# Reading a nanobody interface through its swaps

The target is a LysR family transcriptional regulator from Pseudomonadota, possibly a single domain of it: MPASRIPSLNWLRVFEAAAQTESFARAAERLNMSAAAVSQQIKALESHLGRELFTREAKRVVLTEVGRSFLPAVQQSLYSVETTAAALFGTR

The starting binder is a nanobody of 124 residues: QVQLQESGGGLVQAGGSLRLSCAASGRTSSINFMGWFRQAPGKEREFVATVNLGEGYTVYADFVKGRFTLSRDNAKNMVYLQMNSLKPEDTAVYYCGASKLGYLSRLGERYDYWGQGTQVTVSS

Modelled complex:
């Protein structure tokens, strides 16, 4: 496979937080970001991927089918990095 | 088709510890994550912690701040919540929940099965 352009880790962290809470405002609180910054990073991620990960039609933040399919890989990857770093470098 | 049974609740003094257990039975191969919520009188049920049963990926509510540890024993279909440094504000009914969802959620509405709850009371 050719080298893919892996999305920014910050975008993936924001995607995970928004998906787990189904709210940009709650994701922002958890990440110590503004709601505007969360929205901007989600748009950047979606632009990078070429597909929407959330829908806004019901005035709710809901995963699209593509978003639901992508999220498990994101969660596992972030968890793997986090746990490996903790094991090798200790808690900060 | 999945039944959840909590145990381990009780009365403890502030600063004390309790260990909650949740046993899953029935069609347990259909569930992907199990976790804990709590509900104090007059409040909405709130997320505490959950774990992905396959990978062990674990998530905690921010108020936990390292005081609680969620662990699992997949061979026994058990999860455990070790609660240390308990405070009066931790007083609540603690519910075990399980979900068939393919990704981890902090929202109670994404959990398919619930236990009856176990009371935890922390006195000052």
């Amino acid at each position: 496979m050719p080298a893919s352009r892996i999305p920014s880790l910050n975008w993936l962290r924001v995607f995970e937080a928004a998906a787990q809470t189904e709210s940009f405002a709650r994701a922002a609180e958890r990440l110590n970001m503004s709601a505007a910054a969360v929205s901007q990073q989600i748009k950047a991620l979606e632009s990078h991927l070429g597909r929407e990960l959330f829908t806004r039609e019901a005035k709710r933040v809901v995963l699209t089918e593509v978003g639901r399919s992508f999220l498990p890989a994101v969660q596992q990857s972030l968890y793997s990095v986090e746990t490996t770093a903790a094991a090798l470098f200790g808690t900060r | 088709q999945v039944q959840l049974q909590e145990s381990g609740g009780g009365l403890v003094q502030a600063g004390g510890s309790l260990r909650l257990s949740c046993a899953a039975s029935g069609r347990t191969s259909s569930i992907n994550f199990m976790g804990w919520f709590r509900q104090a009188p007059g409040k909405e049920r709130e997320f505490v912690a959950t774990v992905n049963l396959g990978e062990g990926y674990t998530v905690y509510a921010d108020f936990v701040k390292g005081r609680f540890t969620l662990s699992r024993d997949n061979a026994k279909n058990m999860v455990y919540l070790q609660m240390n440094s308990l405070k009066p504000e931790d007083t609540a009914v603690y519910y075990c929940g399980a979900s068939k969802l393919g990704y981890l959620s902090r929202l109670g509405e994404r959990y398919d099965y619930w236990g009856q709850g176990t009371q935890v009371t922390v006195s000052s």

The site is mostly helical. One side offers the target's Glu16, Gln20, Thr21 and Arg30, with Glu22 in a loop. Another offers its Arg68, Leu71, Pro72, Gln75, Gln76 and Tyr79, and strands add Arg60 and Leu63. The nanobody approaches mainly through its CDR2 and CDR3 loops.

Every swap is made in the binder, numbered sequentially rather than by an antibody scheme, and is compared with the working design, the best so far. All structures and changes in binding here are predictions, and none has been measured.

## Leucine 104 to alanine

Leu104 in CDR3 rests against the target's Gln20, and its backbone hydrogen-bonds to Gln75. What happens when the side chain shrinks to a methyl group?

The swap is predicted to be advantageous, and Ala104 enters the working design. The backbone bond survives while the packing on Gln20 disappears, suggesting that leucine's bulk costs more than it contributes between these polar residues.

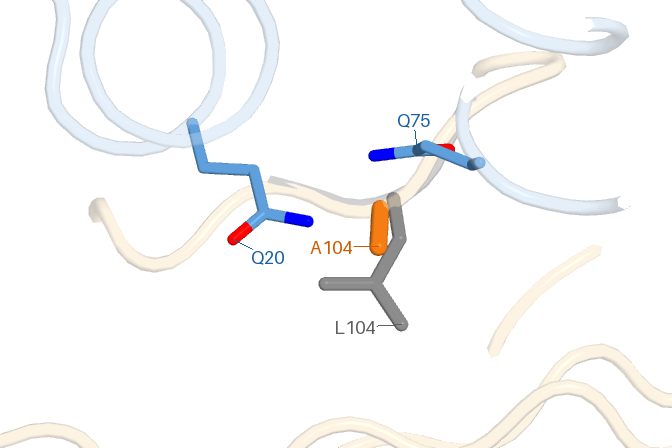
Leucine 104 to alanine beside Gln20 and Gln75, with the old side chain gray, the new one orange and target residues blue. These views use one predicted model apiece and draw its polar contacts as dashes; the discussion ignores those that don't recur across predictions.

## Glutamate 55 to leucine, alanine 104 to leucine, leucine 107 to isoleucine

Glu55 now hydrogen-bonds to the target's Gln76, Ala104 bonds to its Gln75, and Leu107 lies against its Thr21 and Glu22. How does a more hydrophobic set fare?

The calculation disfavors it. Leu55 packs on Gln76 and makes a backbone bond to Tyr79, Leu104 meets Gln20 again, and Ile107 keeps the same partners. Nearby, the binder's Gly56 loses its bond to Tyr79, and its Tyr57 lets go of Gln20 and Gln75. Restoring leucine at 104 may explain part of the cost.

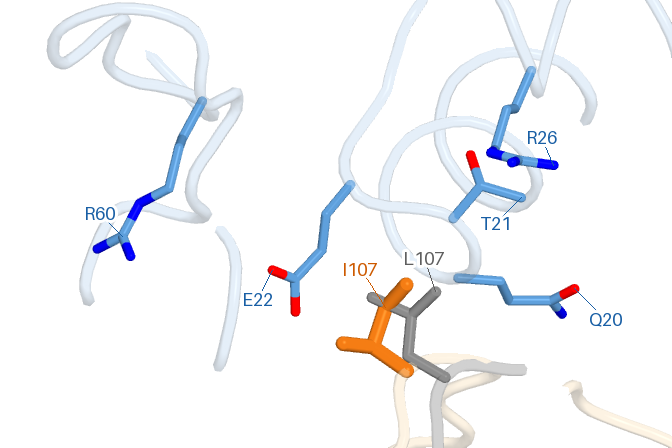
Leucine 107 to isoleucine, with target residues Gln20, Thr21, Glu22, Arg26 and Arg60.

## Threonine 58 to isoleucine

Thr58 in CDR2 only grazes the target's Tyr79. What does a nonpolar side chain do beside that ring?

It is predicted to be tolerated, with no clear gain, so threonine stays. Ile58 packs on Tyr79 and the binder's Tyr57 reaches Gln76, but hydrogen bonds are lost from Gly56 to Tyr79 and from Tyr57 to Glu16 and Gln20. Gains and losses seem to cancel.

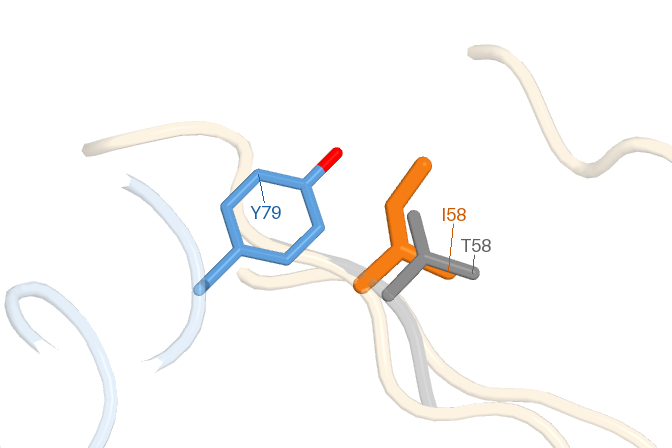
Threonine 58 to isoleucine beside the target's Tyr79.

## Threonine 58 to alanine, leucine 107 to phenylalanine

Thr58 brushes the target's Tyr79, while Leu107 sits on its Thr21 and Glu22. What follows from trimming one and enlarging the other?

The pair is predicted to be severely damaging, and no reliable bound structure emerges. A rigid ring may fit poorly at 107, but the alanine could also be responsible.

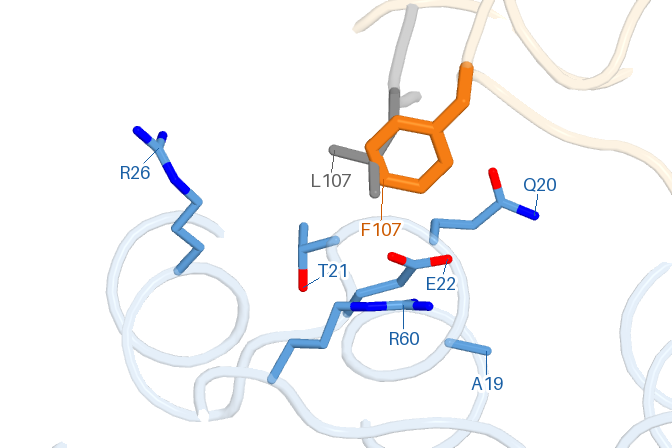
Leucine 107 to phenylalanine, with the target's Gln20, Thr21, Glu22 and their neighbors.

## Glycine 56 to lysine, threonine 58 to isoleucine, leucine 107 to isoleucine

Gly56 bonds through its backbone to the target's Tyr79, which Thr58 skims, and Leu107 still covers its Thr21 and Glu22. How do these swaps behave together?

The calculation favors them, and all three join the working design. Lys56 makes its backbone bond to Gln76 instead, while both isoleucines keep their predecessors' contacts. A repositioned CDR2 backbone is a plausible cause, though this trial cannot divide the credit.

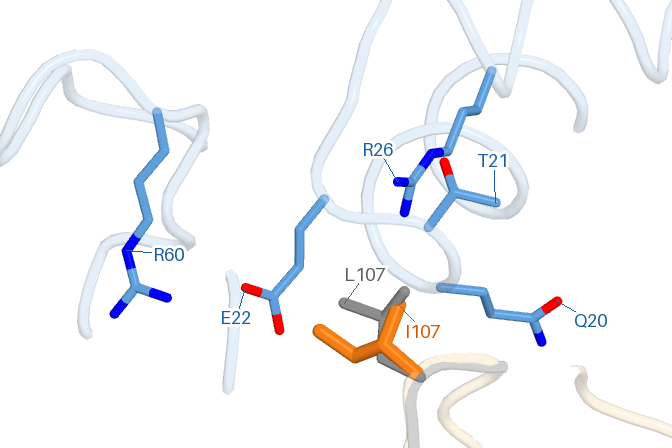
Leucine 107 to isoleucine near the target's Thr21 and Glu22, with Gln20, Arg26 and Arg60 also drawn.

## Tyrosine 57 to methionine

Tyr57 hydrogen-bonds to the target's Glu16 and Gln20 and leans on its Gln75 and Tyr79. What changes without the ring and its hydroxyl?

Predicted binding hardly moves, and tyrosine is retained. Met57 gives up the hydrogen bonds but packs along Gln75, Gln76 and Tyr79. Its flexible chain apparently makes up the difference through packing.

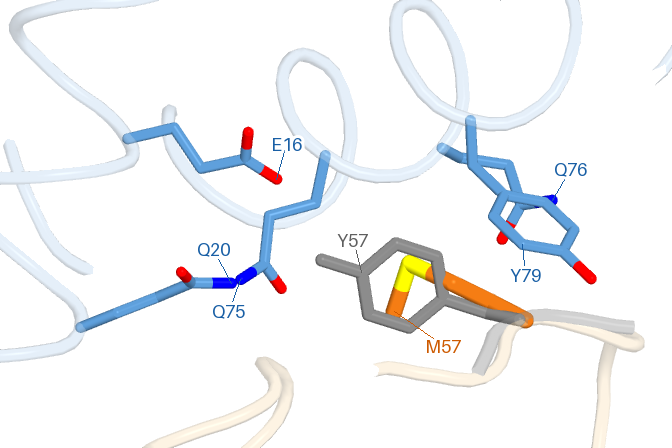
Tyrosine 57 to methionine among target residues Glu16, Gln20, Gln75, Gln76 and Tyr79.

## Tyrosine 57 to arginine, valine 59 to phenylalanine

Tyr57 bridges the target's Glu16 and Gln20 to its Gln75 and Tyr79, and Val59 just reaches its Gln20. What do a positive charge and a new ring bring?

They are strongly disfavored by the calculation, which finds no dependable pose. Arginine could in principle pair with Glu16, but enclosing a charge or crowding Gln20 with phenylalanine may outweigh that.

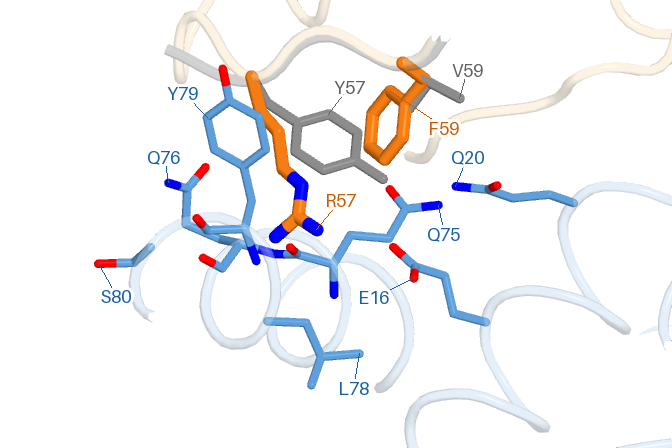
Tyrosine 57 to arginine and valine 59 to phenylalanine, overlaid on the earlier pose near the target's Glu16, Gln20 and Tyr79.

## Alanine 104 to lysine

Ala104 meets the target through its backbone bond to Gln75. How does a long, charged side chain do here?

This single swap is predicted to be highly damaging, leaving the binder without a convincing placement. Since alanine also outperformed leucine, limited room is the simplest inference, and charge may add to the penalty.

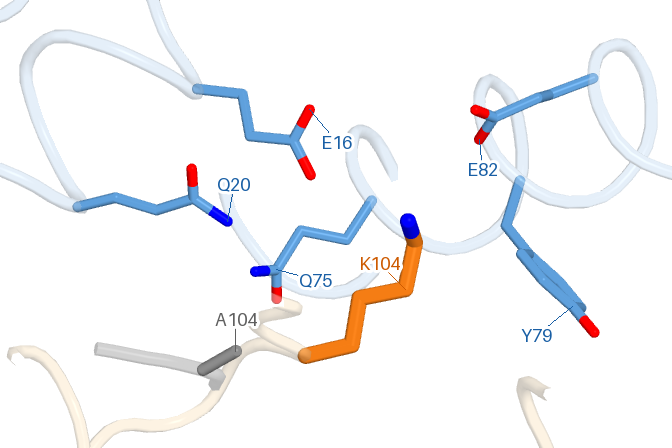
Alanine 104 to lysine, with target residues Glu16, Gln20, Gln75, Tyr79 and Glu82.

## Tyrosine 57 to phenylalanine, glycine 102 to leucine

Tyr57 offers its hydroxyl to the target's Glu16 and Gln20, and Gly102 in CDR3 lightly touches its Pro72. What if both become more hydrophobic?

The calculation heavily disfavors the pair and cannot settle on a complex. Methionine managed at 57 without a hydroxyl, so that loss alone is an incomplete explanation. Leucine may distort CDR3, or phenylalanine may adapt less readily than methionine.

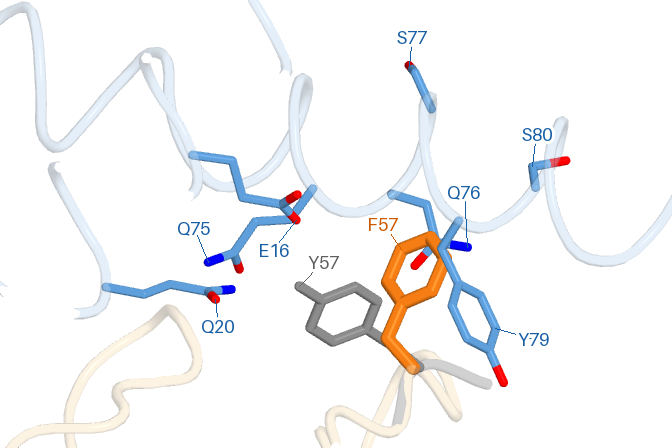
Tyrosine 57 to phenylalanine, overlaid on the earlier pose among the target's Glu16, Gln20, Gln75 and Tyr79.

## Isoleucine 58 to glutamate, valine 59 to glutamine, arginine 110 to isoleucine

Ile58 and Val59 graze the target's Tyr79 and Gln20, respectively. Arg110 forms a salt bridge with its Glu22, close to its like-charged Arg60. What comes of redistributing polarity this way?

The result is predicted to be very damaging, with no trustworthy pose. Isoleucine cannot form the salt bridge, which may matter, although the newly polar CDR2 residues are also suspects.

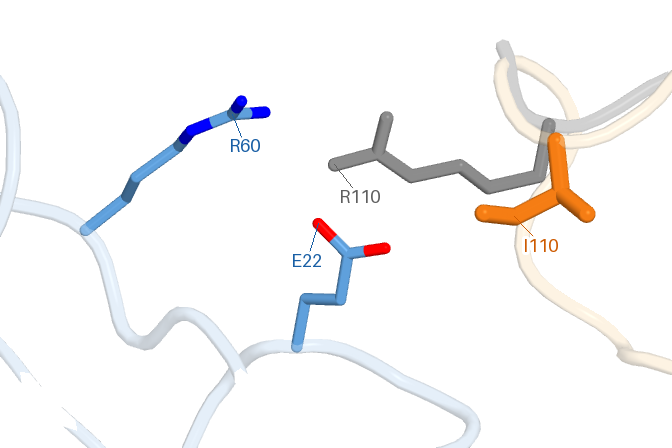
Arginine 110 to isoleucine, overlaid on the earlier pose beside the target's Glu22 and Arg60.

## Tyrosine 57 to histidine, isoleucine 58 to methionine, arginine 110 to tyrosine

Tyr57 reaches from the target's Glu16 to its Tyr79, Ile58 skims that ring, and Arg110 pairs with its Glu22. How do histidine, methionine and tyrosine compare?

They are sharply disfavored, and the computed placement is unreliable. Histidine has less reach than tyrosine, and position 110 again loses its charge. Either could contribute, but neither is isolated.

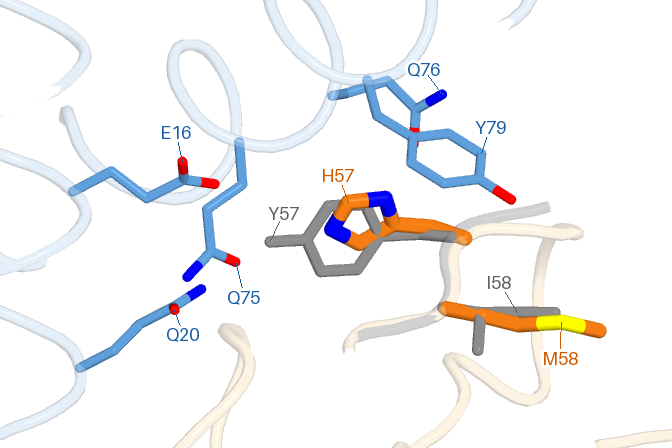
Tyrosine 57 to histidine and isoleucine 58 to methionine, overlaid on the earlier pose near the target's Glu16, Gln20 and Tyr79.

## Serine 105 to glycine

Ser105 in CDR3 makes only glancing contact with the target's Gln20. How much rides on so small a side chain?

A great deal, it seems: the swap is predicted to be severely damaging, and no credible complex forms in the model. The contacts do not explain this. Glycine may loosen the loop between the binder's Ala104 and Arg106, whose backbones both bond to the target.

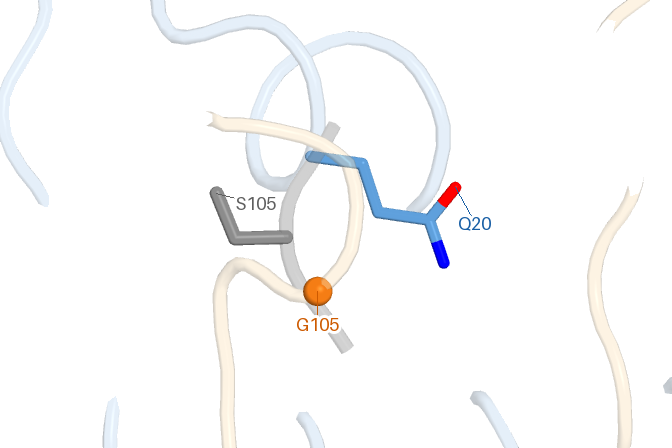
Serine 105 to glycine, overlaid on the earlier pose beside the target's Gln20.

## Lysine 56 to glycine

Lys56 hydrogen-bonds through its backbone to the target's Gln76. What does returning to the original glycine do?

The calculation disfavors the reversal, so lysine stays. With Gly56, the backbone bond goes back to Tyr79. This isolates a benefit from lysine, perhaps through loop shape, since no side-chain contact accounts for it.

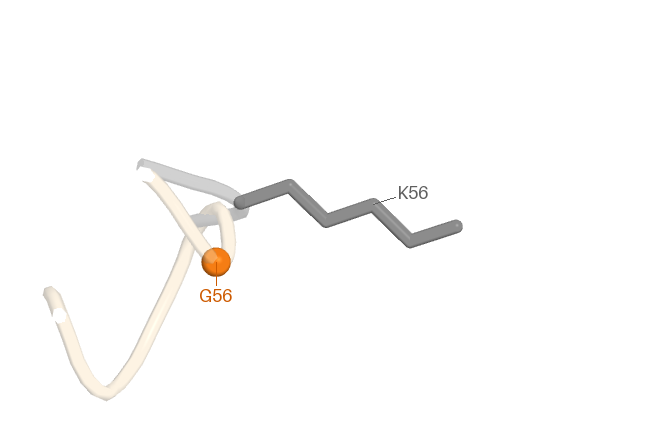
Lysine 56 to glycine, with no target residue near enough to be drawn.

## Valine 59 to leucine, alanine 104 to glycine, arginine 106 to proline

Val59 brushes the target's Gln20, and Ala104 bonds to its Gln75. Arg106 packs against Gln20 and hydrogen-bonds to it, including backbone to backbone, while also lying against the target's like-charged Arg30. What is the effect of changing all three?

It is predicted to be deeply damaging, with no secure pose. Proline lacks both a backbone NH and arginine's polar reach, so it could undo the hold on Gln20. The other swaps may share the blame.

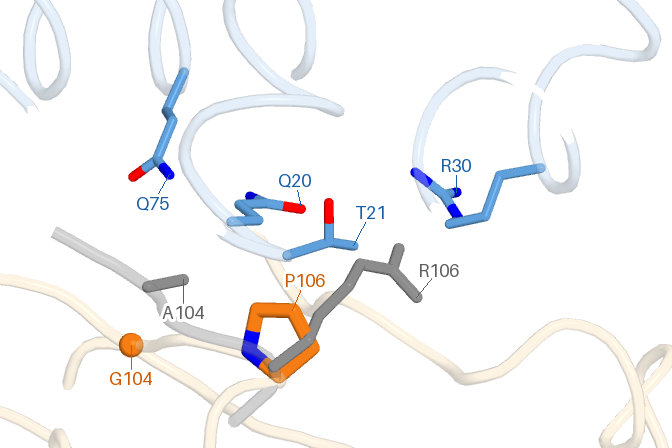
Arginine 106 to proline and alanine 104 to glycine, overlaid on the earlier pose with the target's Gln20, Thr21, Arg30 and Gln75.

## Tyrosine 57 to leucine, arginine 110 to threonine

Tyr57 bonds to the target's Glu16 and Gln20, and Arg110 to its Glu22. How do shorter side chains fare at both positions?

The pair is disfavored by the calculation, though a bound pose remains. Leu57 still packs on Gln75 and Tyr79 but loses the hydrogen bonds, and Thr110 scarcely reaches Glu22. The missing polar links probably explain the decline.

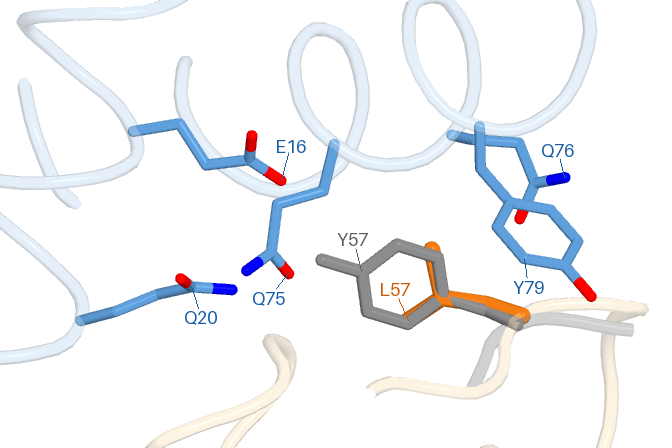
Tyrosine 57 to leucine, with target residues Glu16, Gln20, Gln75, Gln76 and Tyr79.

## Tyrosine 57 to aspartate, glycine 102 to alanine, arginine 110 to tyrosine

Tyr57 bonds to the target's Glu16 and Gln20, Gly102 skirts its Pro72, and Arg110 pairs with its Glu22. What happens as the binder's charge turns more negative?

The combination is predicted to be severely damaging, and the pose becomes uncertain. Aspartate could be repelled by Glu16 while Glu22 loses its partner. The share owed to alanine is unknown.

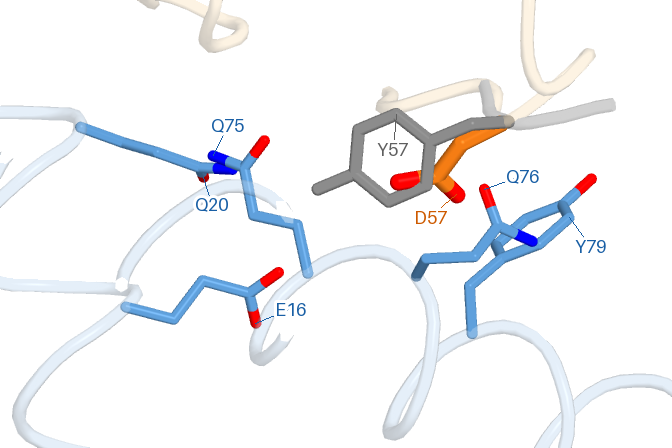
Tyrosine 57 to aspartate, overlaid on the earlier pose near the target's Glu16, Gln20 and Tyr79.

## Isoleucine 58 to leucine, glycine 102 to asparagine

Ile58 and Gly102 sit at the fringe, just touching the target's Tyr79 and Pro72, respectively. What do a differently branched chain and a small amide offer?

The pair is predicted to be advantageous, and both enter the working design. Leu58 packs against Tyr79, while Asn102 lightly touches Arg68 and Pro72. Leucine may fit the ring better, and asparagine can adopt backbone shapes otherwise typical of glycine, but their contributions cannot be separated.

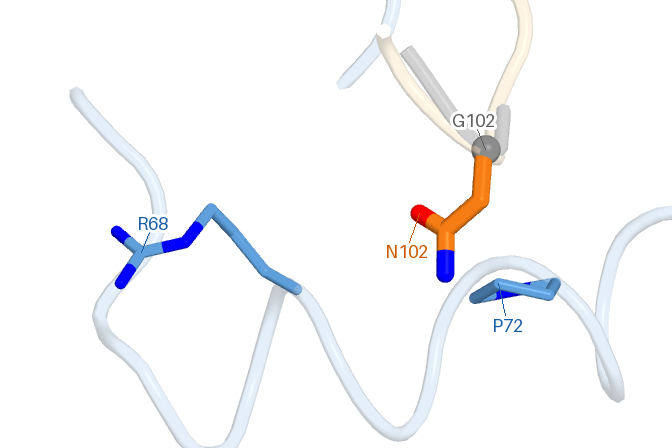
Glycine 102 to asparagine beside the target's Arg68 and Pro72.

## What this target wants from a binder

The best design overall carries Lys56, Leu58, Asn102, Ala104 and Ile107: QVQLQESGGGLVQAGGSLRLSCAASGRTSSINFMGWFRQAPGKEREFVATVNLGEKYLVYADFVKGRFTLSRDNAKNMVYLQMNSLKPEDTAVYYCGASKLNYASRIGERYDYWGQGTQVTVSS

The calculation strongly favors it over the start and models its interface with confidence.

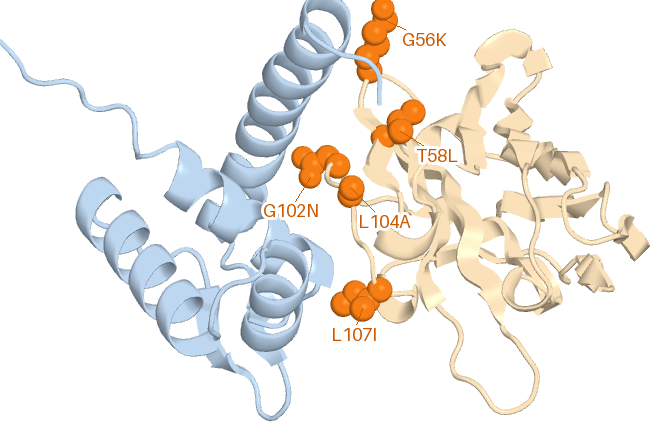
The final complex, with the target pale blue, the binder pale orange and side chains that differ from the start as orange spheres.

In CDR2, the predictions favor lysine over glycine at 56, with a backbone bond to the target's Gln76. Position 57 suits tyrosine, which bonds to the target's Glu16 and Gln20, or methionine, which relies on packing. Leucine at 58 covers the target's Tyr79.

In CDR3, they favor a small alanine at 104, bonded to the target's Gln75, and serine at 105. The best design also holds the target's Gln20 with Arg106, its Thr21 and Glu22 with aliphatic Ile107, and its Glu22 with positively charged Arg110. The binder's Tyr103 packs on the target's Leu63, Arg68 and Leu71, and its framework Asp62 pairs with Arg30, though neither was varied.

The clearest things to avoid are long side chains at 104 and glycine at 56 or 105. The predictions also caution against charge at 57, proline at 106, phenylalanine at 107 and replacing Val59 or Arg110, but those warnings come only from combined swaps.